# A minibinder against Erythrobacteraceae gluconokinase

The binder covered a surface of gluconokinase, from Erythrobacteraceae, made of two helices and their adjoining loops. One helix offered alanines and a tyrosine and ended in a glycine-rich turn. The other presented leucines among charged side chains. All structures and outcomes here were computed, with no measured affinities behind them.

Target sequence: MGPSGCGKSTLARALAAYGGWPMLEGDDHHPPRNKAKLARGVPLTEQDRVPFLDSIGRSIRASARPVVVSCSALRRAHREQLRRYARDILFAWVDVPADELDRRIRRRSDHFMPPSLLGDQLETLEPPARPERFVRIDGRLSTADQLRVVLSHLESCPRRRGRAAGRSVSWNCRQQPVIR

Starting binder, 72 residues: NLAYEIVQFLAEKLRERGIDADKYYPKDEDGNLIPGYLKEDLSDEDMEEIERKRREIVRDPRFFEELDEYLR

The two are predicted to dock like this:
Amino acid sequence: MGPSGCGKSTLARALAAYGGWPMLEGDDHHPPRNKAKLARGVPLTEQDRVPFLDSIGRSIRASARPVVVSCSALRRAHREQLRRYARDILFAWVDVPADELDRRIRRRSDHFMPPSLLGDQLETLEPPARPERFVRIDGRLSTADQLRVVLSHLESCPRRRGRAAGRSVSWNCRQQPVIR
Amino acid sequence: NLAYEIVQFLAEKLRERGIDADKYYPKDEDGNLIPGYLKEDLSDEDMEEIERKRREIVRDPRFFEELDEYLR
Repeated sequence: MGPSGCGKSTLARALAAYGGWPMLEGDDHHPPRNKAKLARGVPLTEQDRVPFLDSIGRSIRASARPVVVSCSALRRAHREQLRRYARDILFAWVDVPADELDRRIRRRSDHFMPPSLLGDQLETLEPPARPERFVRIDGRLSTADQLRVVLSHLESCPRRRGRAAGRSVSWNCRQQPVIR
Repeated sequence: NLAYEIVQFLAEKLRERGIDADKYYPKDEDGNLIPGYLKEDLSDEDMEEIERKRREIVRDPRFFEELDEYLR
């Protein structure tokens, strides 16, 4: 999870490639009405987000295997709505300072994002906190190092099945949520 | 493509450990392993085996150092 430009889709693709897990691009779940509002530069309301988050949640629930999702999920309420569909969601918070996000967005001359939309996302951002299930990832790290941080966190998850020789902790987290 | 590079690198590390990556990963028409998918006909035992082997590989800190160099 995280604001536009934080690198969540890049990390999501890396995780999906490592795990052999399908990836969902969260923005593809917007209904046509939302896409039209975004194309006009009109911010989405919380009501506009409900069907979008439900569409993502249904896709997570329908998957028999772990799935990696690229989604902003900036507010706690957004993350709680997704959790209604799967109890074991891990939110990977890709944390980038606001000034670095601004520099990254300006460097993407082919994908202009108005400064007001970044400001709105930063004001909306409620960083994950306990008791939420999350891992903070420094979004300034290389892709390999970001992947290392996520996979190290997953390794520390208690194995629900016993260890074969009593020594391995294996991760079998069903969800790999990734935030915009 | 970053995802393609990652899955090829992981497959090479699996092969170094005696694991036939072609058993687990589908290929595209050019013979490259497809990222984000495992073969659909894998048994639960095969799924557990590949998960275990990947965890062994990533426990070696050299894996991420070498991956970072490979992606450069």

At the start, the binder's helix 1 lay against target A14, A17 and Y18, and a long loop passed target G20. Helix 2 reached target Y18, G19 and E155, while helix 3 covered the target surface from S142 to L151. Each round made substitutions in the template, meaning the best design up to that point, and was compared with it.

## Helix 1 and the surface around target Y18

Round 1 combined L to H at position 10 with Y to G at position 37, for a predicted loss. The binder's L10 had packed against target Y18, and histidine kept that contact while adding a hydrogen bond to the Y18 backbone. Position 37, in the loop, only grazed the target with either residue. Elsewhere, binder P35 lost its packing on target A17, although V7 picked up that alanine and E48 formed a salt bridge with target R161. Burying a polar ring or loosening the loop may have been costly, but the two were not separated. The starting design remained the template.

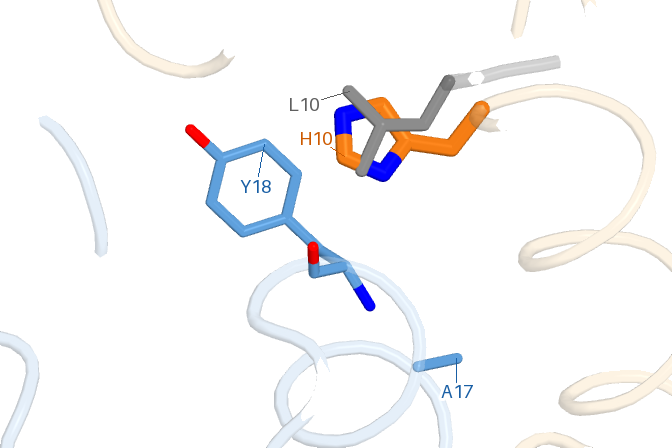
L to H at position 10 beside target A17 and Y18, with the old side chain gray, the new one orange and target residues blue. These views use one predicted model apiece and draw its polar contacts as dashes; a bond that most other predictions lack is treated as absent in the text.

Round 2 made four substitutions: A to P at position 3, I to V at position 6, L to I at position 38 and R to K at position 54. Together they were predicted to stabilize the complex. Proline packed against target R13, which alanine had only brushed, and valine added target Y18 to the A14 and A17 contacts of isoleucine. In the loop, I38 made less contact with target G20 than leucine had. K54, like arginine, hydrogen-bonded to the backbone of target Y18 and G19, where exposed carbonyls at a helix end suit a positive donor. Binder L2 also came to rest on target A14. No single substitution could be credited, and all four entered the template.

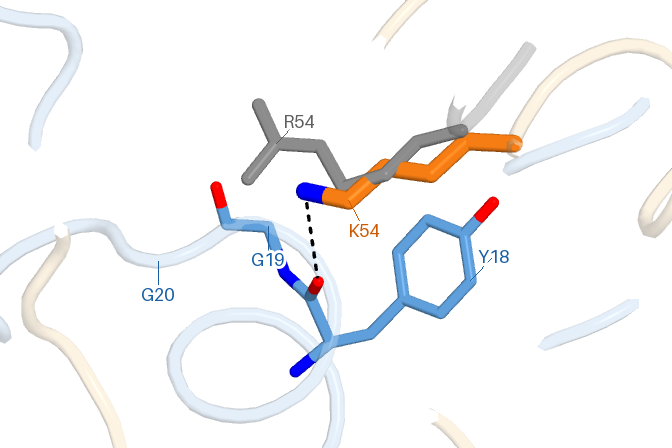
R to K at position 54, with target Y18, G19 and G20.

In round 3, L to M at position 2 gave a predicted gain on its own. Leucine had packed on target A14, and methionine reached T10 as well, while binder V6 lost its contact with A14. The longer, unbranched side chain probably followed this shallow surface more closely. M2 was carried forward.

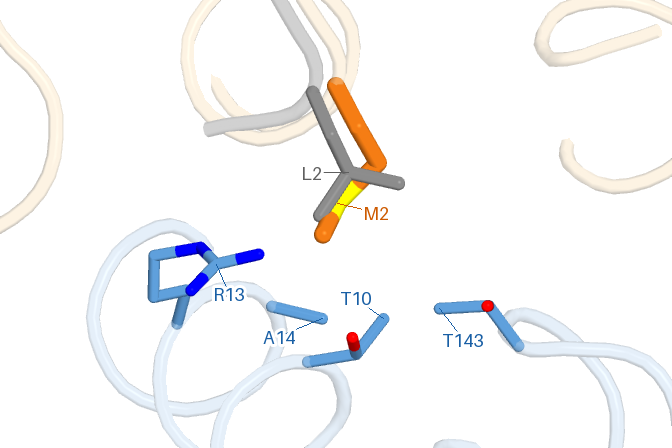
L to M at position 2, with target T10, R13, A14 and T143.

## Helices 2 and 3 and the long loop

A large predicted loss followed in round 4 from K to Y at position 54 and V to H at position 58. Lysine's hydrogen bonds to the backbone of target Y18 and G19 disappeared, and tyrosine made only glancing contact with Y18. Histidine traded valine's packing on target Y18 and L151 for hydrogen bonds to Y18 and E155, with some packing on the latter. Those bonds apparently did not make up for what was lost, although either substitution could have contributed. Neither was kept.

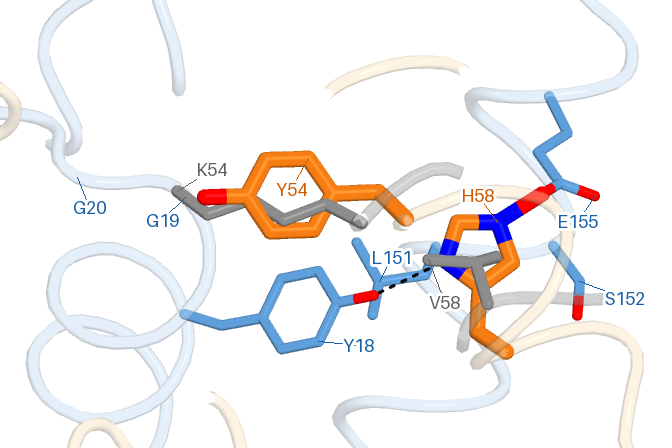
K to Y at position 54 and V to H at position 58, near target Y18, G19, L151 and E155.

Round 5 tested F to L at position 64, which was predicted to destabilize the complex severely. The binder's F64 had lain across target L147, R148 and L151, and with leucine the binder could no longer be placed reliably. Hydrophobic character alone seemed insufficient here, perhaps because leucine lacks the broad, flat face of a ring. F64 stayed.

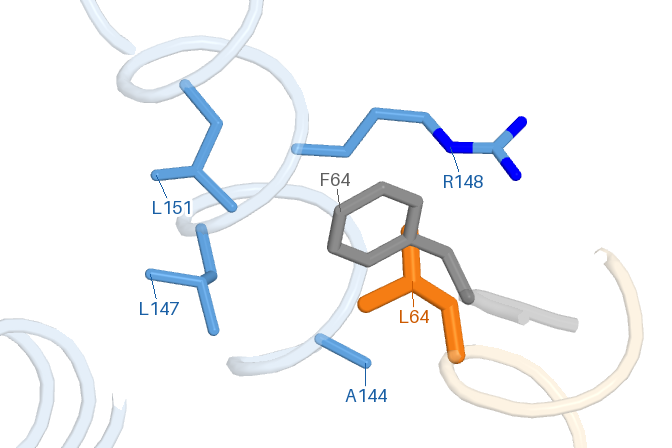
F to L at position 64, facing target L147, R148 and L151.

Round 6 introduced G to N at position 36 and I to Y at position 38, with no appreciable predicted change. Glycine had skimmed the target, whereas N36 formed a main-chain hydrogen bond with the backbone of target W21. Y38 exchanged isoleucine's packing on target R65 for a hydrogen bond to the G19 backbone, and binder V58 lost contact with target L151. The new bonds may have done little more than replace bonds to water. The template was unchanged.

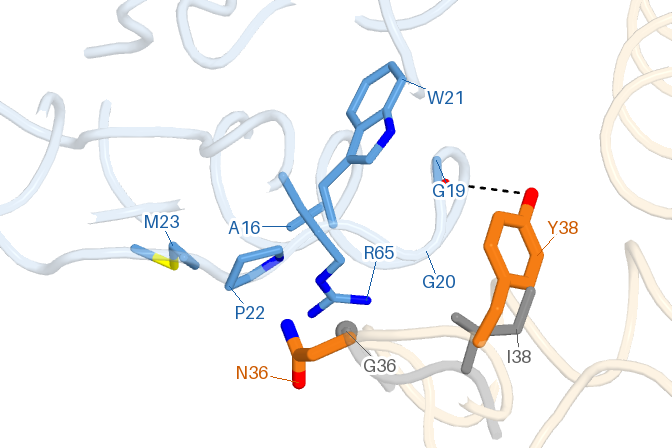
G to N at position 36 and I to Y at position 38, near target G19, G20, W21 and R65.

Round 7 brought together P to Q at position 3, G to W at position 36, E to I at position 51 and K to V at position 54. The result was a large predicted loss. No dependable binding arrangement emerged, so the new contacts were unknown. In the template, P3 had packed on target R13, G36 had lightly touched the target, and E51 had no consistent partner. Valine could not supply the side-chain hydrogen bonds of K54, which made it a plausible cause among the four. All were discarded.

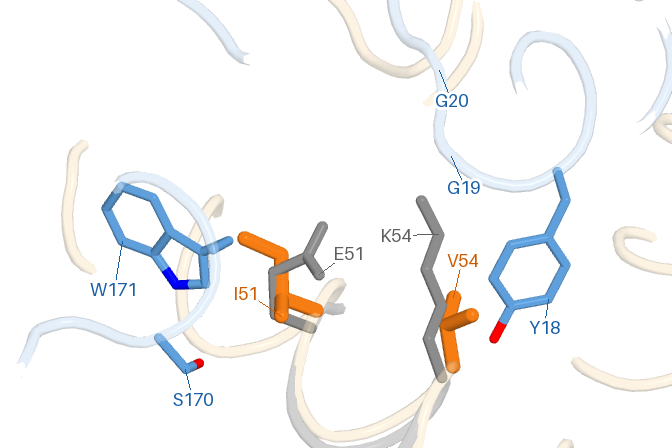
E to I at position 51 and K to V at position 54, overlaid on the template's pose with target Y18, G19 and G20.

In round 8, F to M at position 64 and L to N at position 67 were predicted to destabilize the complex greatly. The binder's position again became uncertain. Methionine removed the ring from target L147, R148 and L151, and asparagine put a polar amide where leucine had covered target A144. Either could have weakened the packing of helix 3, and the template kept both original residues.

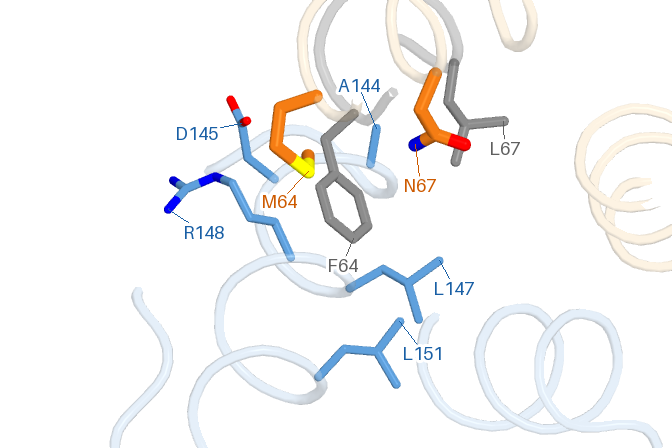
F to M at position 64 and L to N at position 67, overlaid on the template's pose with target A144, L147, R148 and L151.

Round 9 changed L to V at position 10, G to L at position 36, Y to A at position 37 and I to W at position 38. Predicted binding stayed about level. V10 still packed on target Y18, and A37 remained marginal. L36 gained packing on target A16 and A17, while W38 left target R65 to pack on G20 and hydrogen-bond to its backbone. Meanwhile, binder V58 and F63 lost their contacts with target L151 and Y18, respectively. The added loop contacts may have been offset by those losses. Nothing was carried forward.

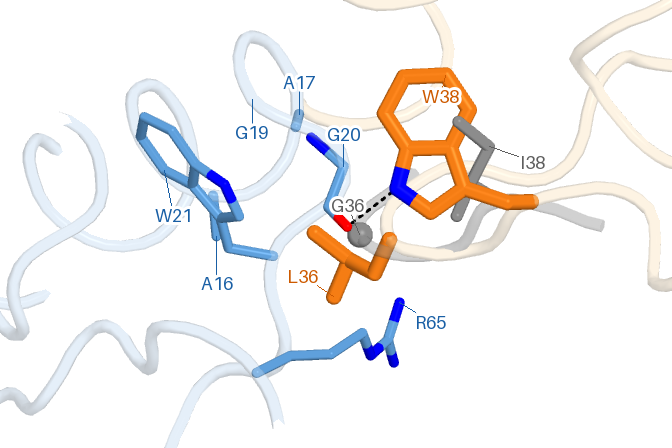
G to L at position 36 and I to W at position 38, with target A16, A17, G20 and R65.

F to I at position 64, in round 10, produced a large predicted loss. The packing of phenylalanine on target L147, R148 and L151 gave way to a complex with no well-defined arrangement. As with leucine, a smaller aliphatic side chain seemed unable to stand in for the ring. The template retained F64.

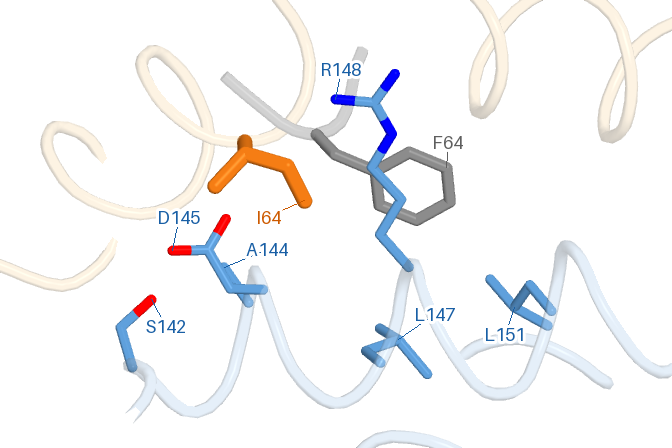
F to I at position 64, facing target L147, R148 and L151.

## Across the interface and its edges

Round 11 paired V to A at position 58 with Y to R at position 70 and was predicted to stabilize the complex. Alanine gave up valine's packing on target Y18 and L151, keeping only a faint touch on Y18. Position 70 had no persistent target contact before or after, but neighboring L71 began to pack on target T143. Helix 3 may have settled differently, though the contacts did not clearly explain the gain or assign it to either substitution. Both joined the template.

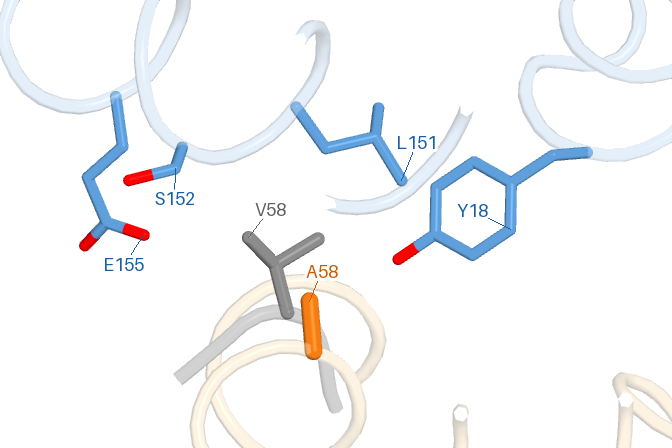
V to A at position 58, near target Y18, L151 and E155.

Round 12 comprised M to S at position 2, P to A at position 3, Q to G at position 8 and Y to E at position 37. Their predicted effect was roughly neutral. Serine lost the packing that methionine had by then made on target T10, R13 and A14. A3 kept the contact with target R13, and binder V6 regained A14, perhaps compensating. Position 8 stayed clear of the target, and position 37 stayed at its fringe. The set was not adopted.

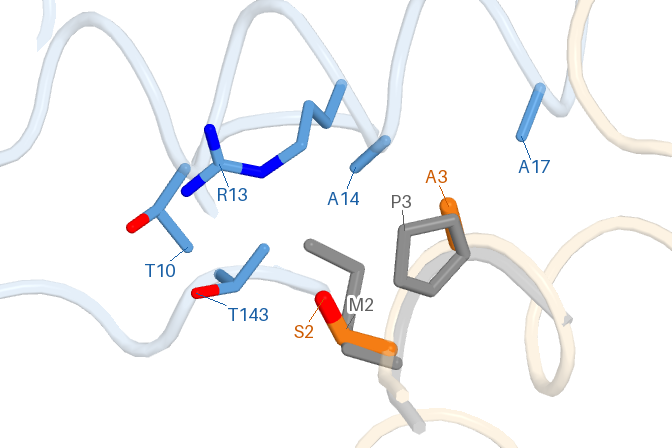
M to S at position 2 and P to A at position 3, with target T10, R13 and A14.

For round 13, P to W at position 35 and K to V at position 54 led to a large predicted loss. The binder lacked a trustworthy placement, as in the earlier variant containing V54. Losing lysine's bonds to the backbone of target Y18 and G19 would fit both results. However, tryptophan might also have disrupted the loop where P35 packed on target A17. Both substitutions were dropped.

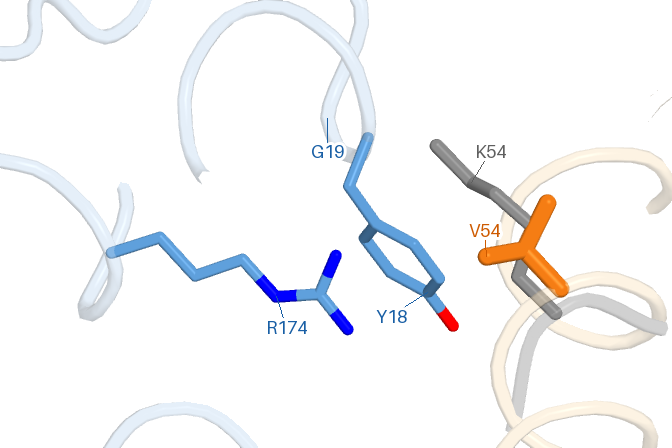
K to V at position 54, overlaid on the template's pose with target Y18, G19 and R174.

Round 14, E to R at position 49, left the prediction essentially unchanged. Neither side chain made lasting contact with the target, which probably explained why reversing the charge mattered so little. E49 was retained.

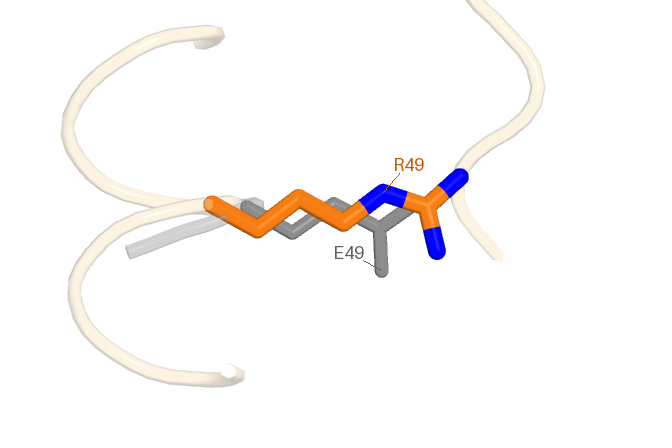
E to R at position 49, with no target residue close enough to be drawn.

In round 15, A to E at position 58 and F to W at position 64 yielded neither a clear predicted gain nor a loss. Tryptophan packed on target L147, R148 and L151 as phenylalanine had, consistent with a preference for an aromatic ring. Glutamate, unlike alanine, packed against and hydrogen-bonded to target Y18, but it sat near the like charge of target E155. Binder K54 also lost its packing on Y18 and some of its hydrogen bonding, including that to G19. Opposing effects may have canceled, and the template stood.

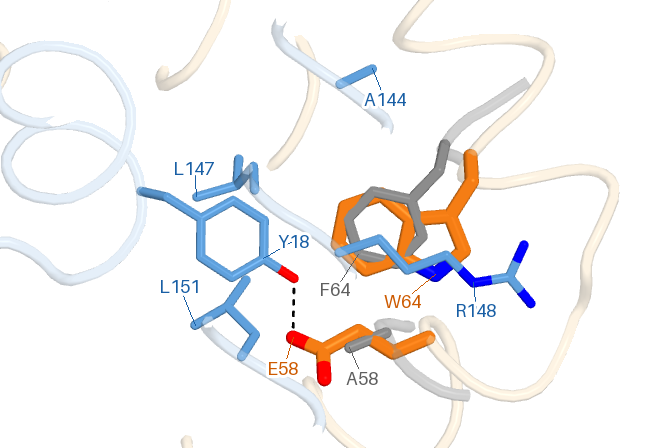
A to E at position 58 and F to W at position 64, with target Y18, L147, R148 and L151.

## The resulting complex

The best design was the one from round 11, carrying P3, V6, I38 and K54 from round 2, M2 from round 3, and A58 and R70. It showed a large predicted gain over the start, and its interface was modeled with confidence.

Final binder: NMPYEVVQFLAEKLRERGIDADKYYPKDEDGNLIPGYIKEDLSDEDMEEIERKKREIARDPRFFEELDERLR

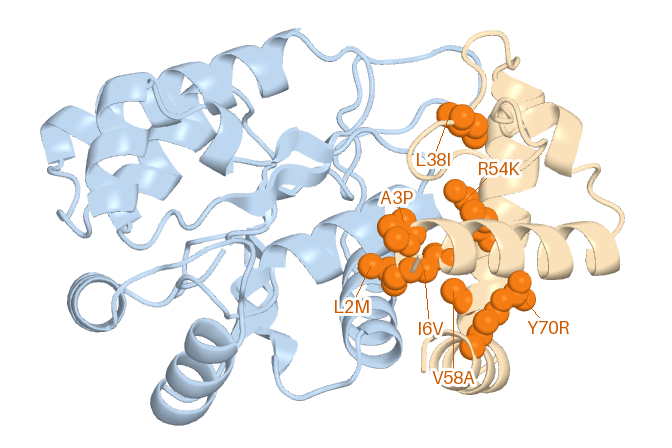
The final complex, with the target pale blue, the binder pale orange and side chains that differ from the start as orange spheres.

## What this surface wants from a binder

The predictions most clearly favored an aromatic side chain at binder position 64, spanning target L147, R148 and L151. Phenylalanine served, and tryptophan was tolerated alongside another substitution. Leucine and isoleucine each caused a large predicted loss alone, as did methionine together with N67.

At binder position 54, they favored lysine or arginine donating hydrogen bonds to the backbone of target Y18 and G19. Every variant with tyrosine or valine there fared far worse, although none isolated that substitution.

The preferred design surrounded target Y18 with nonpolar binder residues V6, L10 and F63, and placed L67 and L71 on target A144 and T143. Its salt bridge from R59 to target E155 and hydrogen bond from D68 to target S142 were never tested by substitution. Methionine was favored over leucine at position 2 but did not appear essential, and position 58 did not need a large side chain.

Extra contacts from binder positions 36 and 38 brought no net predicted gain, and added hydrogen bonds did not guarantee one. Above all, the predictions argued against giving up the ring at position 64 or the long, positive donor at position 54.